The target is a bacterial plasmid stabilization protein.

Target sequence: MTVQFHPDAELEFKKAIEYYEQQERGLGIKFSGEVKRVLERIRINPTAWTSISKNLRRSLTNRFPYGILYHYSEANNIIYVVAVMHLHKEPKYWRDRME

Starting binder sequence: MEKLKRRLERLKARMIVMYREVDRAYNVYDEAADEFDEADGKGKATAAQLRKMKDAGAEYADAQDALVRVEDKYYELKFIIELLEAQ

Predicted complex (target, then binder):
């Protein structure tokens, strides 16, 4: 199973890592590790997580206020990460990335 | 070895159930937080709304911690099985 990031989701992930590393040395590494854990949860059961729109689901980090928005392509066996979003951010800003 | 692999599968099955529990707990928290935030913005938030949000947040945090503990056991056991199979 392959994981791919939308370029904007990759940028969001990178910016979040840099933000947390600036807050405390090593915190960005911990954040990255939690995102990796979330991706493993999605790989174990891609359909376990809340569907927030057609073919878009959200899984959550534990100690960080972040959601991983993704599309699962059963046909291609690909997890496509649409957003790495801070929870309670402006809703649905990621809709244009589904095109 | 088969005994360890059966335990690994039971842990995996438990994790999948807990994924749904964590997700449900977040949705409860998120709804309570939205209700509180809307009322607070109008200067009309009640102590009951605050308590509801905090209680839901605590349940969500507890569900997350429980999942992480089971995941730690799963990955630890998985590593042990892989090590033994490499011999």
């Amino acid at each position: 199973m392959t994981v791919q990031f939308h370029p904007d989701a990759e940028l969001e992930f990178k910016k979040a890592i840099e933000y947390y590393e600036q807050q405390e040395r090593g915190l960005g590494i911990k954040f990255s590790g939690e995102v990796k854990r979330v991706l493993e949860r999605i790989r174990i059961n891609p359909t376990a997580w809340t569907s927030i729109s057609k073919n878009l689901r959200r899984s959550l980090t534990n100690r960080f206020p972040y959601g991983i928005l993704y599309h699962y392509s059963e046909a291609n066996n690909i997890i496509y990460v649409v957003a790495v979003m801070h929870l309670h951010k402006e809703p649905k800003y990621w809709r244009d990335r589904m095109e | 070895m088969e005994k360890l692999k059966r335990r690994l599968e039971r842990l995996k099955a438990r994790m999948i159930v807990m994924y749904r529990e964590v997700d449900r707990a977040y949705n409860v928290y998120d709804e309570a937080a939205d209700e509180f935030d809307e009322a607070d913005g109008k200067g009309k938030a009640t102590a009951a709304q605050l308590r509801k949000m905090k209680d839901a947040g605590a349940e969500y945090a507890d569900a997350q911690d429980a999942l992480v503990r089971v995941e730690d056991k799963y990955y630890e056991l998985k590593f042990i099985i892989e090590l033994l199979e490499a011999q």

Every structure and binding effect described here is a computer prediction, not a measurement.

## Round 1: Q64F

What is the expected effect of Q64F, in the binder's second helix? It is expected to enhance binding. Q64 hydrogen-bonds to the target's N62 and to the backbone of T61 and N62. Phenylalanine gives up those bonds but packs more widely, against the target's R41, L60, T61 and N62, which suggests that a broad nonpolar ring is worth more here.

Elsewhere, the binder's Y75 gains contact with the target's R37, while the binder's I16 loses contact with the target's N45. Q64F is carried forward in the best design so far.

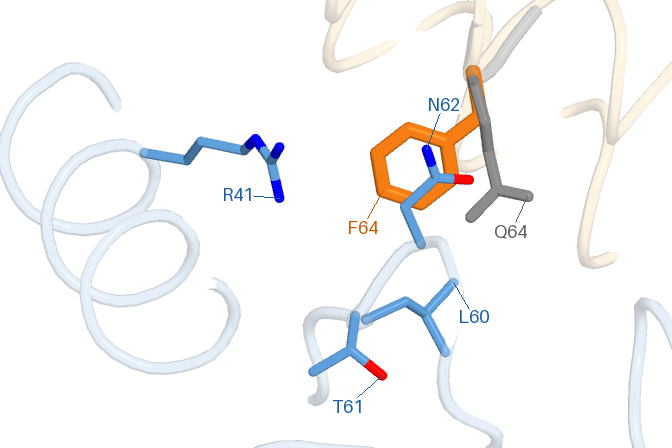
Q64F beside the target's R41, L60, T61 and N62, with the old binder laid onto the new pose, the old side chain gray, the new one orange and target residues blue. These views use one predicted model apiece and draw its polar contacts as dashes; a bond that most other predictions lack is treated as absent in the text.

## Round 2: E38N

Is there any binding benefit from E38N, in the binder's first helix? The prediction shows neither benefit nor harm. Neither glutamate nor asparagine makes steady contact with the target, so removing this charge probably changes little at the interface. E38 stays.

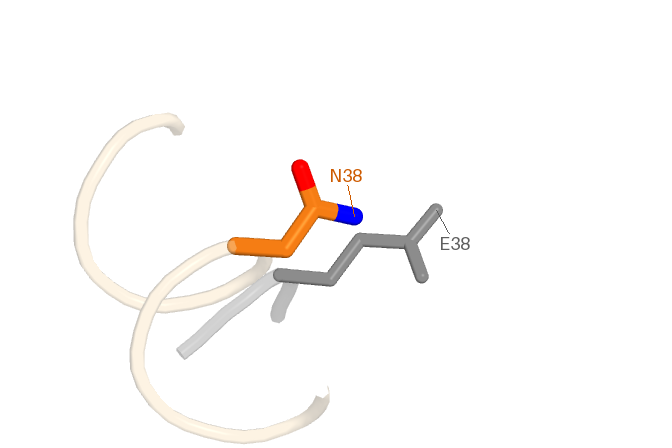
E38N, with no target residue close enough to be drawn.

## Round 3: Y26F

Does Y26F strengthen the binder's hold on the target? No, predicted binding stays roughly where it was. Y26, in the first helix, rests against the target's strand residues R58 and L60 and its loop residue L87. Phenylalanine lacks the hydroxyl and loses L87 but keeps the other two, so the ring seems to do most of the work. Y26 is retained.

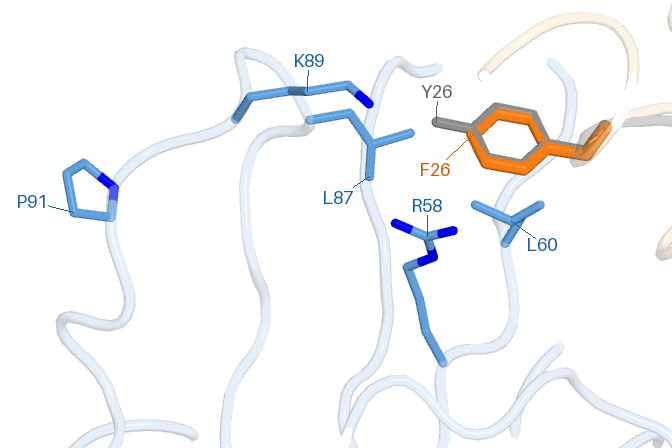
Y26F with the target's R58, L60, L87, K89 and P91.

## Round 4: E71Y

A colleague asks how the E71Y variant compares with the best design so far. What would you say? It is predicted to bind far more poorly. E71, in the binder's second helix, packs against the target's R37 and forms salt bridges with both R37 and R41. With tyrosine, the model finds no reliable bound arrangement. A neutral ring apparently cannot replace a negative charge beside two arginines, and the substitution is dropped.

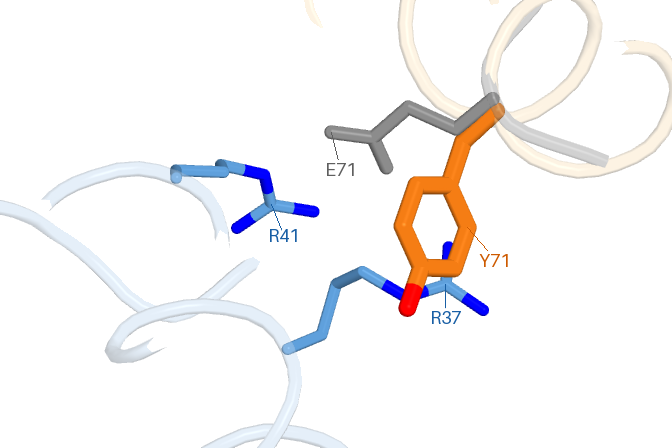
E71Y near the target's R37 and R41, with the variant laid onto the earlier design's pose.

## Round 5: R20E

What should we expect from R20E, in the binder's first helix? It is expected to have essentially no effect on binding. Arginine and glutamate both lean against the target's A48. Since reversing the charge matters so little, this contact probably relies on the carbon stretch that both side chains share. R20 stays.

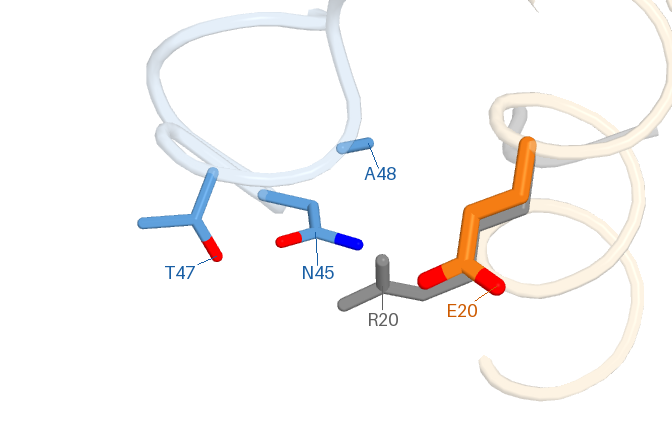
R20E with the target's N45, T47 and A48.

## Round 6: F64E

Does F64E bring any binding benefit? None: it is predicted to be a major liability. The ring that covers the target's R41, L60, T61 and N62 is gone, and the variant cannot be placed on the target with confidence. Having an arginine nearby is evidently not enough to make an acid fit. Glutamate likely offers too little nonpolar surface and is costly to shield from water, so F64 remains.

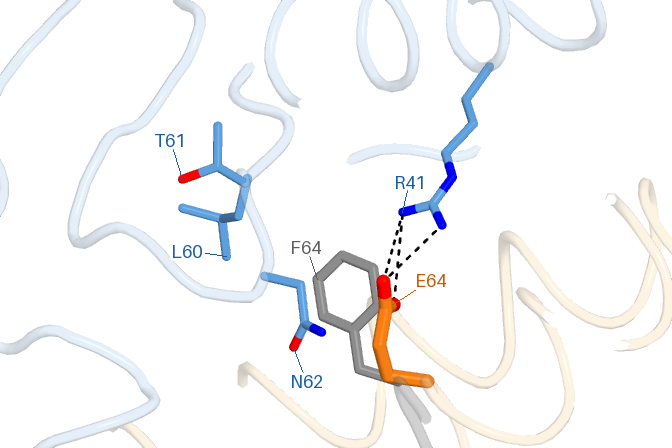
F64E with the target's R41, L60, T61 and N62.

## Round 7: M15I

Does M15I tighten the binder's grip? No, predicted binding gets weaker. M15, in the first helix, only grazes the target's I44, and isoleucine has no lasting target contact. The binder's E71 also stops packing against the target's R37. Methionine's flexible, unbranched chain may fit this spot better, though such small contact changes leave the cause uncertain. M15 is kept.

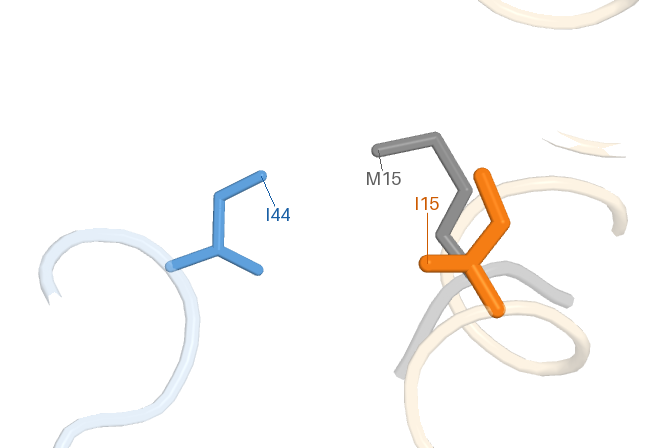
M15I beside the target's I44.

## Round 8: K12P

In your opinion, does the K12P variant bind more or less tightly than the best design so far? It is predicted to bind much less tightly. The binder's K12 touches the target's I44 only lightly, yet proline leaves no dependable model of the complex. The likelier cause is the backbone: proline lacks the amide hydrogen that helical hydrogen bonding needs, and may distort the first helix. K12 stays.

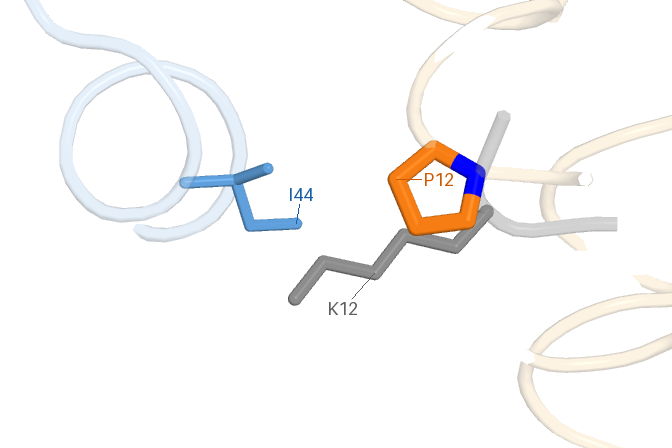
K12P beside the target's I44.

## Round 9: F64K

How is F64K expected to affect binding? It is expected to diminish it sharply. Lysine packs against the target's N62 and hydrogen-bonds to its backbone, but loses the ring's contacts with the target's R41, L60 and T61. Its positive charge may also sit poorly near R41. With both glutamate and lysine faring badly, the site seems to prefer nonpolar bulk to either charge. F64 is retained.

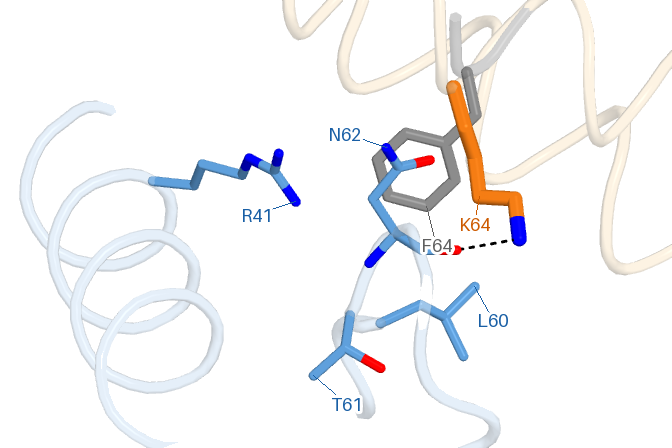
F64K with the target's R41, L60, T61 and N62.

## Round 10: Y26V

Is anything gained from Y26V? No, it is predicted to be a serious liability, and no trustworthy bound structure emerges. Valine is probably too short to span the target's R58, L60 and L87 as tyrosine does, and it is also less at home in a helix. Since phenylalanine is tolerated, the position appears to need a large ring more than just a hydrophobic side chain. Y26 stays.

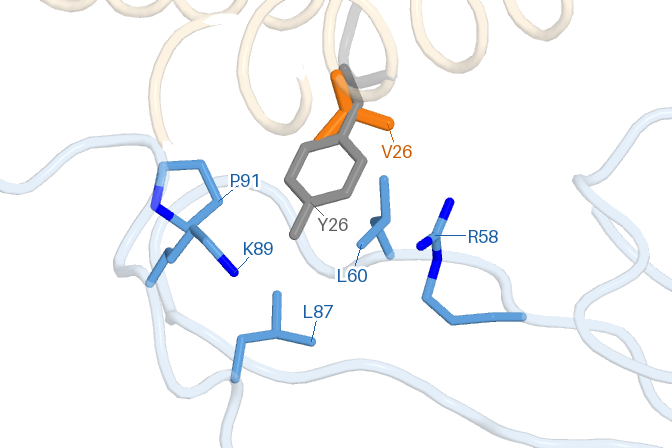
Y26V near the target's R58, L60 and L87, with the variant laid onto the earlier design's pose.

## Round 11: E71A

Does E71A strengthen the hold on the target? No, predicted binding gets far weaker. Alanine cannot form glutamate's salt bridges to the target's R37 and R41, and the binder's placement becomes uncertain. Because alanine is small and suits helices, crowding or a broken helix is an unlikely explanation. That points to the missing carboxylate, which tyrosine also lacks. E71 is kept.

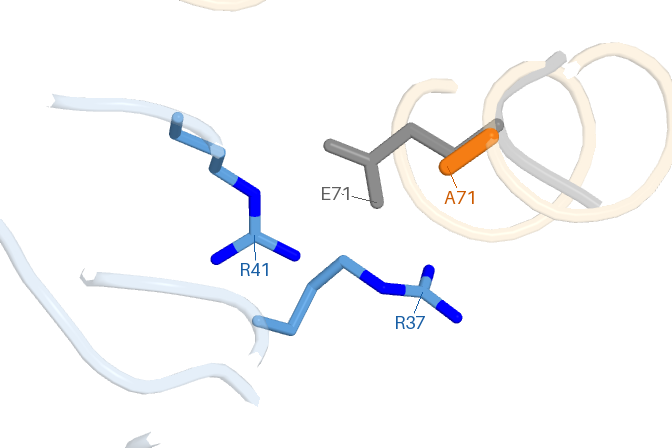
E71A near the target's R37 and R41, with the variant laid onto the earlier design's pose.

## Round 12: E71P

If a colleague asks whether the E71P variant binds better or worse than the best design so far, what is your answer? It is predicted to bind far worse, with no convincing arrangement on the target. Proline removes the charge that pairs with the target's R37 and R41 and may also kink the binder's second helix. Alanine's result suggests that losing the glutamate is damaging enough by itself. E71 remains.

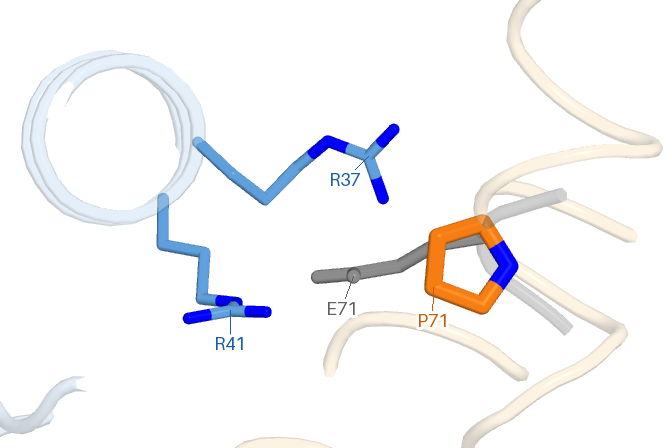
E71P near the target's R37 and R41, with the variant laid onto the earlier design's pose.

## Round 13: D34Y

What effect do you expect from D34Y, in the binder's first helix? It is predicted to enhance binding. Neither aspartate nor tyrosine touches the target steadily, although the binder's I16, several turns away, regains its contact with the target's N45. The contacts do not really explain the gain, which may come from a subtle change in how the helix sits. D34Y joins Q64F in the best design so far.

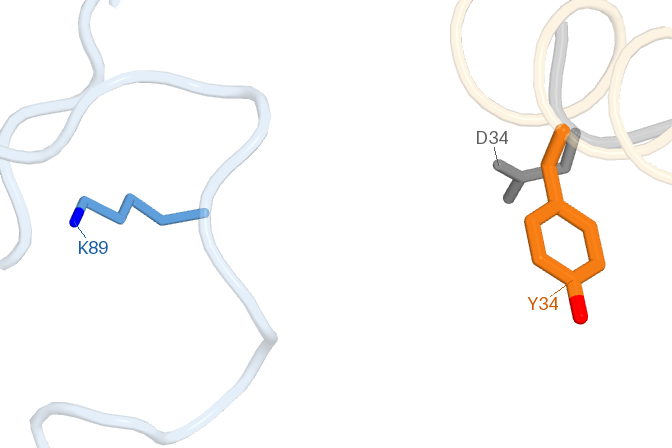
D34Y with the target's K89.

## Round 14: Y19F

Is there a binding benefit from Y19F? No benefit and no harm are predicted. Y19, in the binder's first helix, nestles against the target's R41, I44, A48 and W49, and phenylalanine keeps all of these contacts. As at position 26, the ring appears to supply the packing while the hydroxyl adds little. Y19 stays.

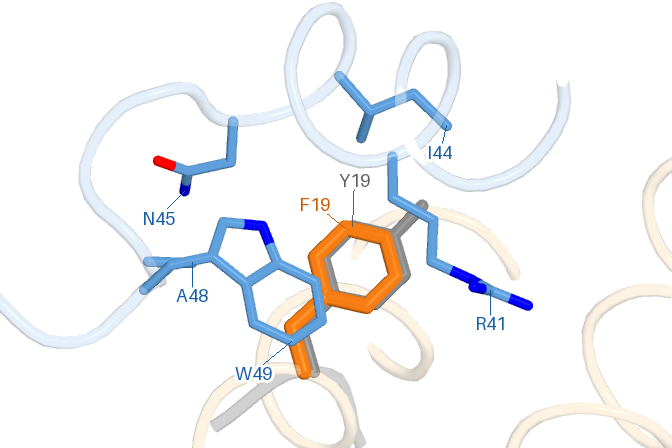
Y19F with the target's R41, I44, N45, A48 and W49.

## Round 15: F64D

Does F64D give the binder a firmer hold? No, modelled binding becomes much weaker, and the complex is no longer predicted with confidence. Aspartate is short and charged, so it is unlikely to cover the target's R41, L60, T61 and N62 as the ring does. This agrees with the glutamate and lysine results, and F64 is kept.

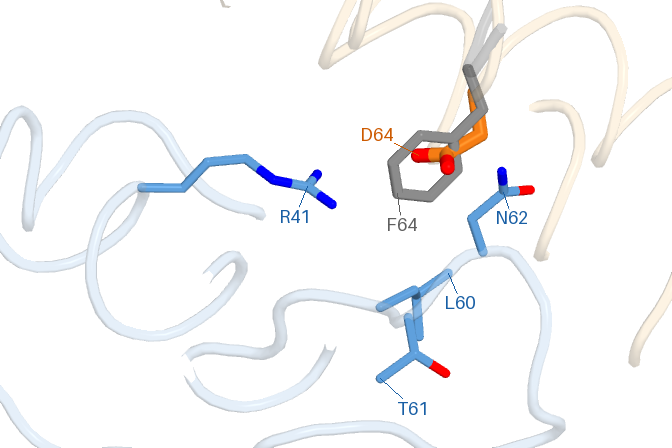
F64D with the target's R41, L60, T61 and N62.

## Round 16: M15K

How would you rate the M15K variant against the best design so far? It is predicted to bind far more poorly. Methionine's faint contact with the target's I44 gives way to a variant with no reliable bound position. That contact alone hardly explains the loss. Since branched isoleucine and charged lysine both fare worse, a flexible nonpolar chain may help support the binder's structure here. M15 stays.

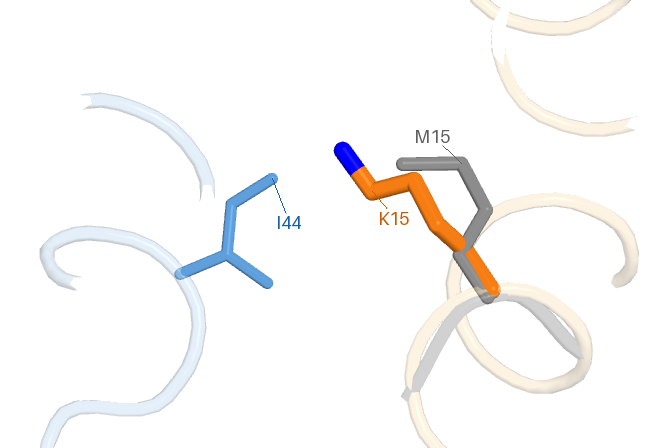
M15K near the target's I44, with the variant laid onto the earlier design's pose.

## The resulting design

The best design overall carries Q64F and D34Y. It is predicted to bind far better than the starting binder, and its interface is modelled with confidence.

Final binder sequence: MEKLKRRLERLKARMIVMYREVDRAYNVYDEAAYEFDEADGKGKATAAQLRKMKDAGAEYADAFDALVRVEDKYYELKFIIELLEAQ

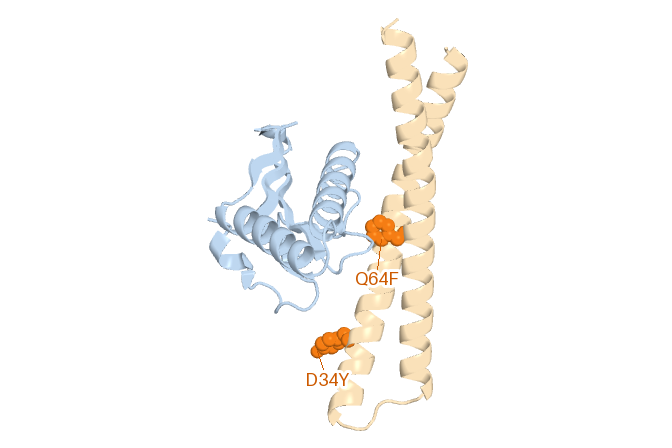
The whole final complex, with the target pale blue, the binder pale orange and the side chains changed by Q64F and D34Y as orange spheres.

## What this target wants

On the binder's second helix, the predictions favor an aromatic ring at position 64, spread over the target's R41, L60, T61 and N62, and a glutamate at 71 paired with the target's R37 and R41. On the first helix, they favor rings at 19, against the target's R41, I44, A48 and W49, and at 26, against its R58 and L60. Tyrosine or phenylalanine serves at either. Methionine at 15 and tyrosine at 34 are also favored, for less clear reasons, while positions 20 and 38 tolerate the changes tried.

Other modelled contacts are not tested by substitution. The binder's D23 and N27 hydrogen-bond to the target's T50, and its D23 and D65 form salt bridges with the target's R58 and R63, respectively. The binder's I16, Y60, L67 and Y75 add packing.

The predictions argue against a charge at binder position 64, losing the acid at 71, shrinking the ring at 26 to valine, isoleucine or lysine at 15, and proline within the binding helices.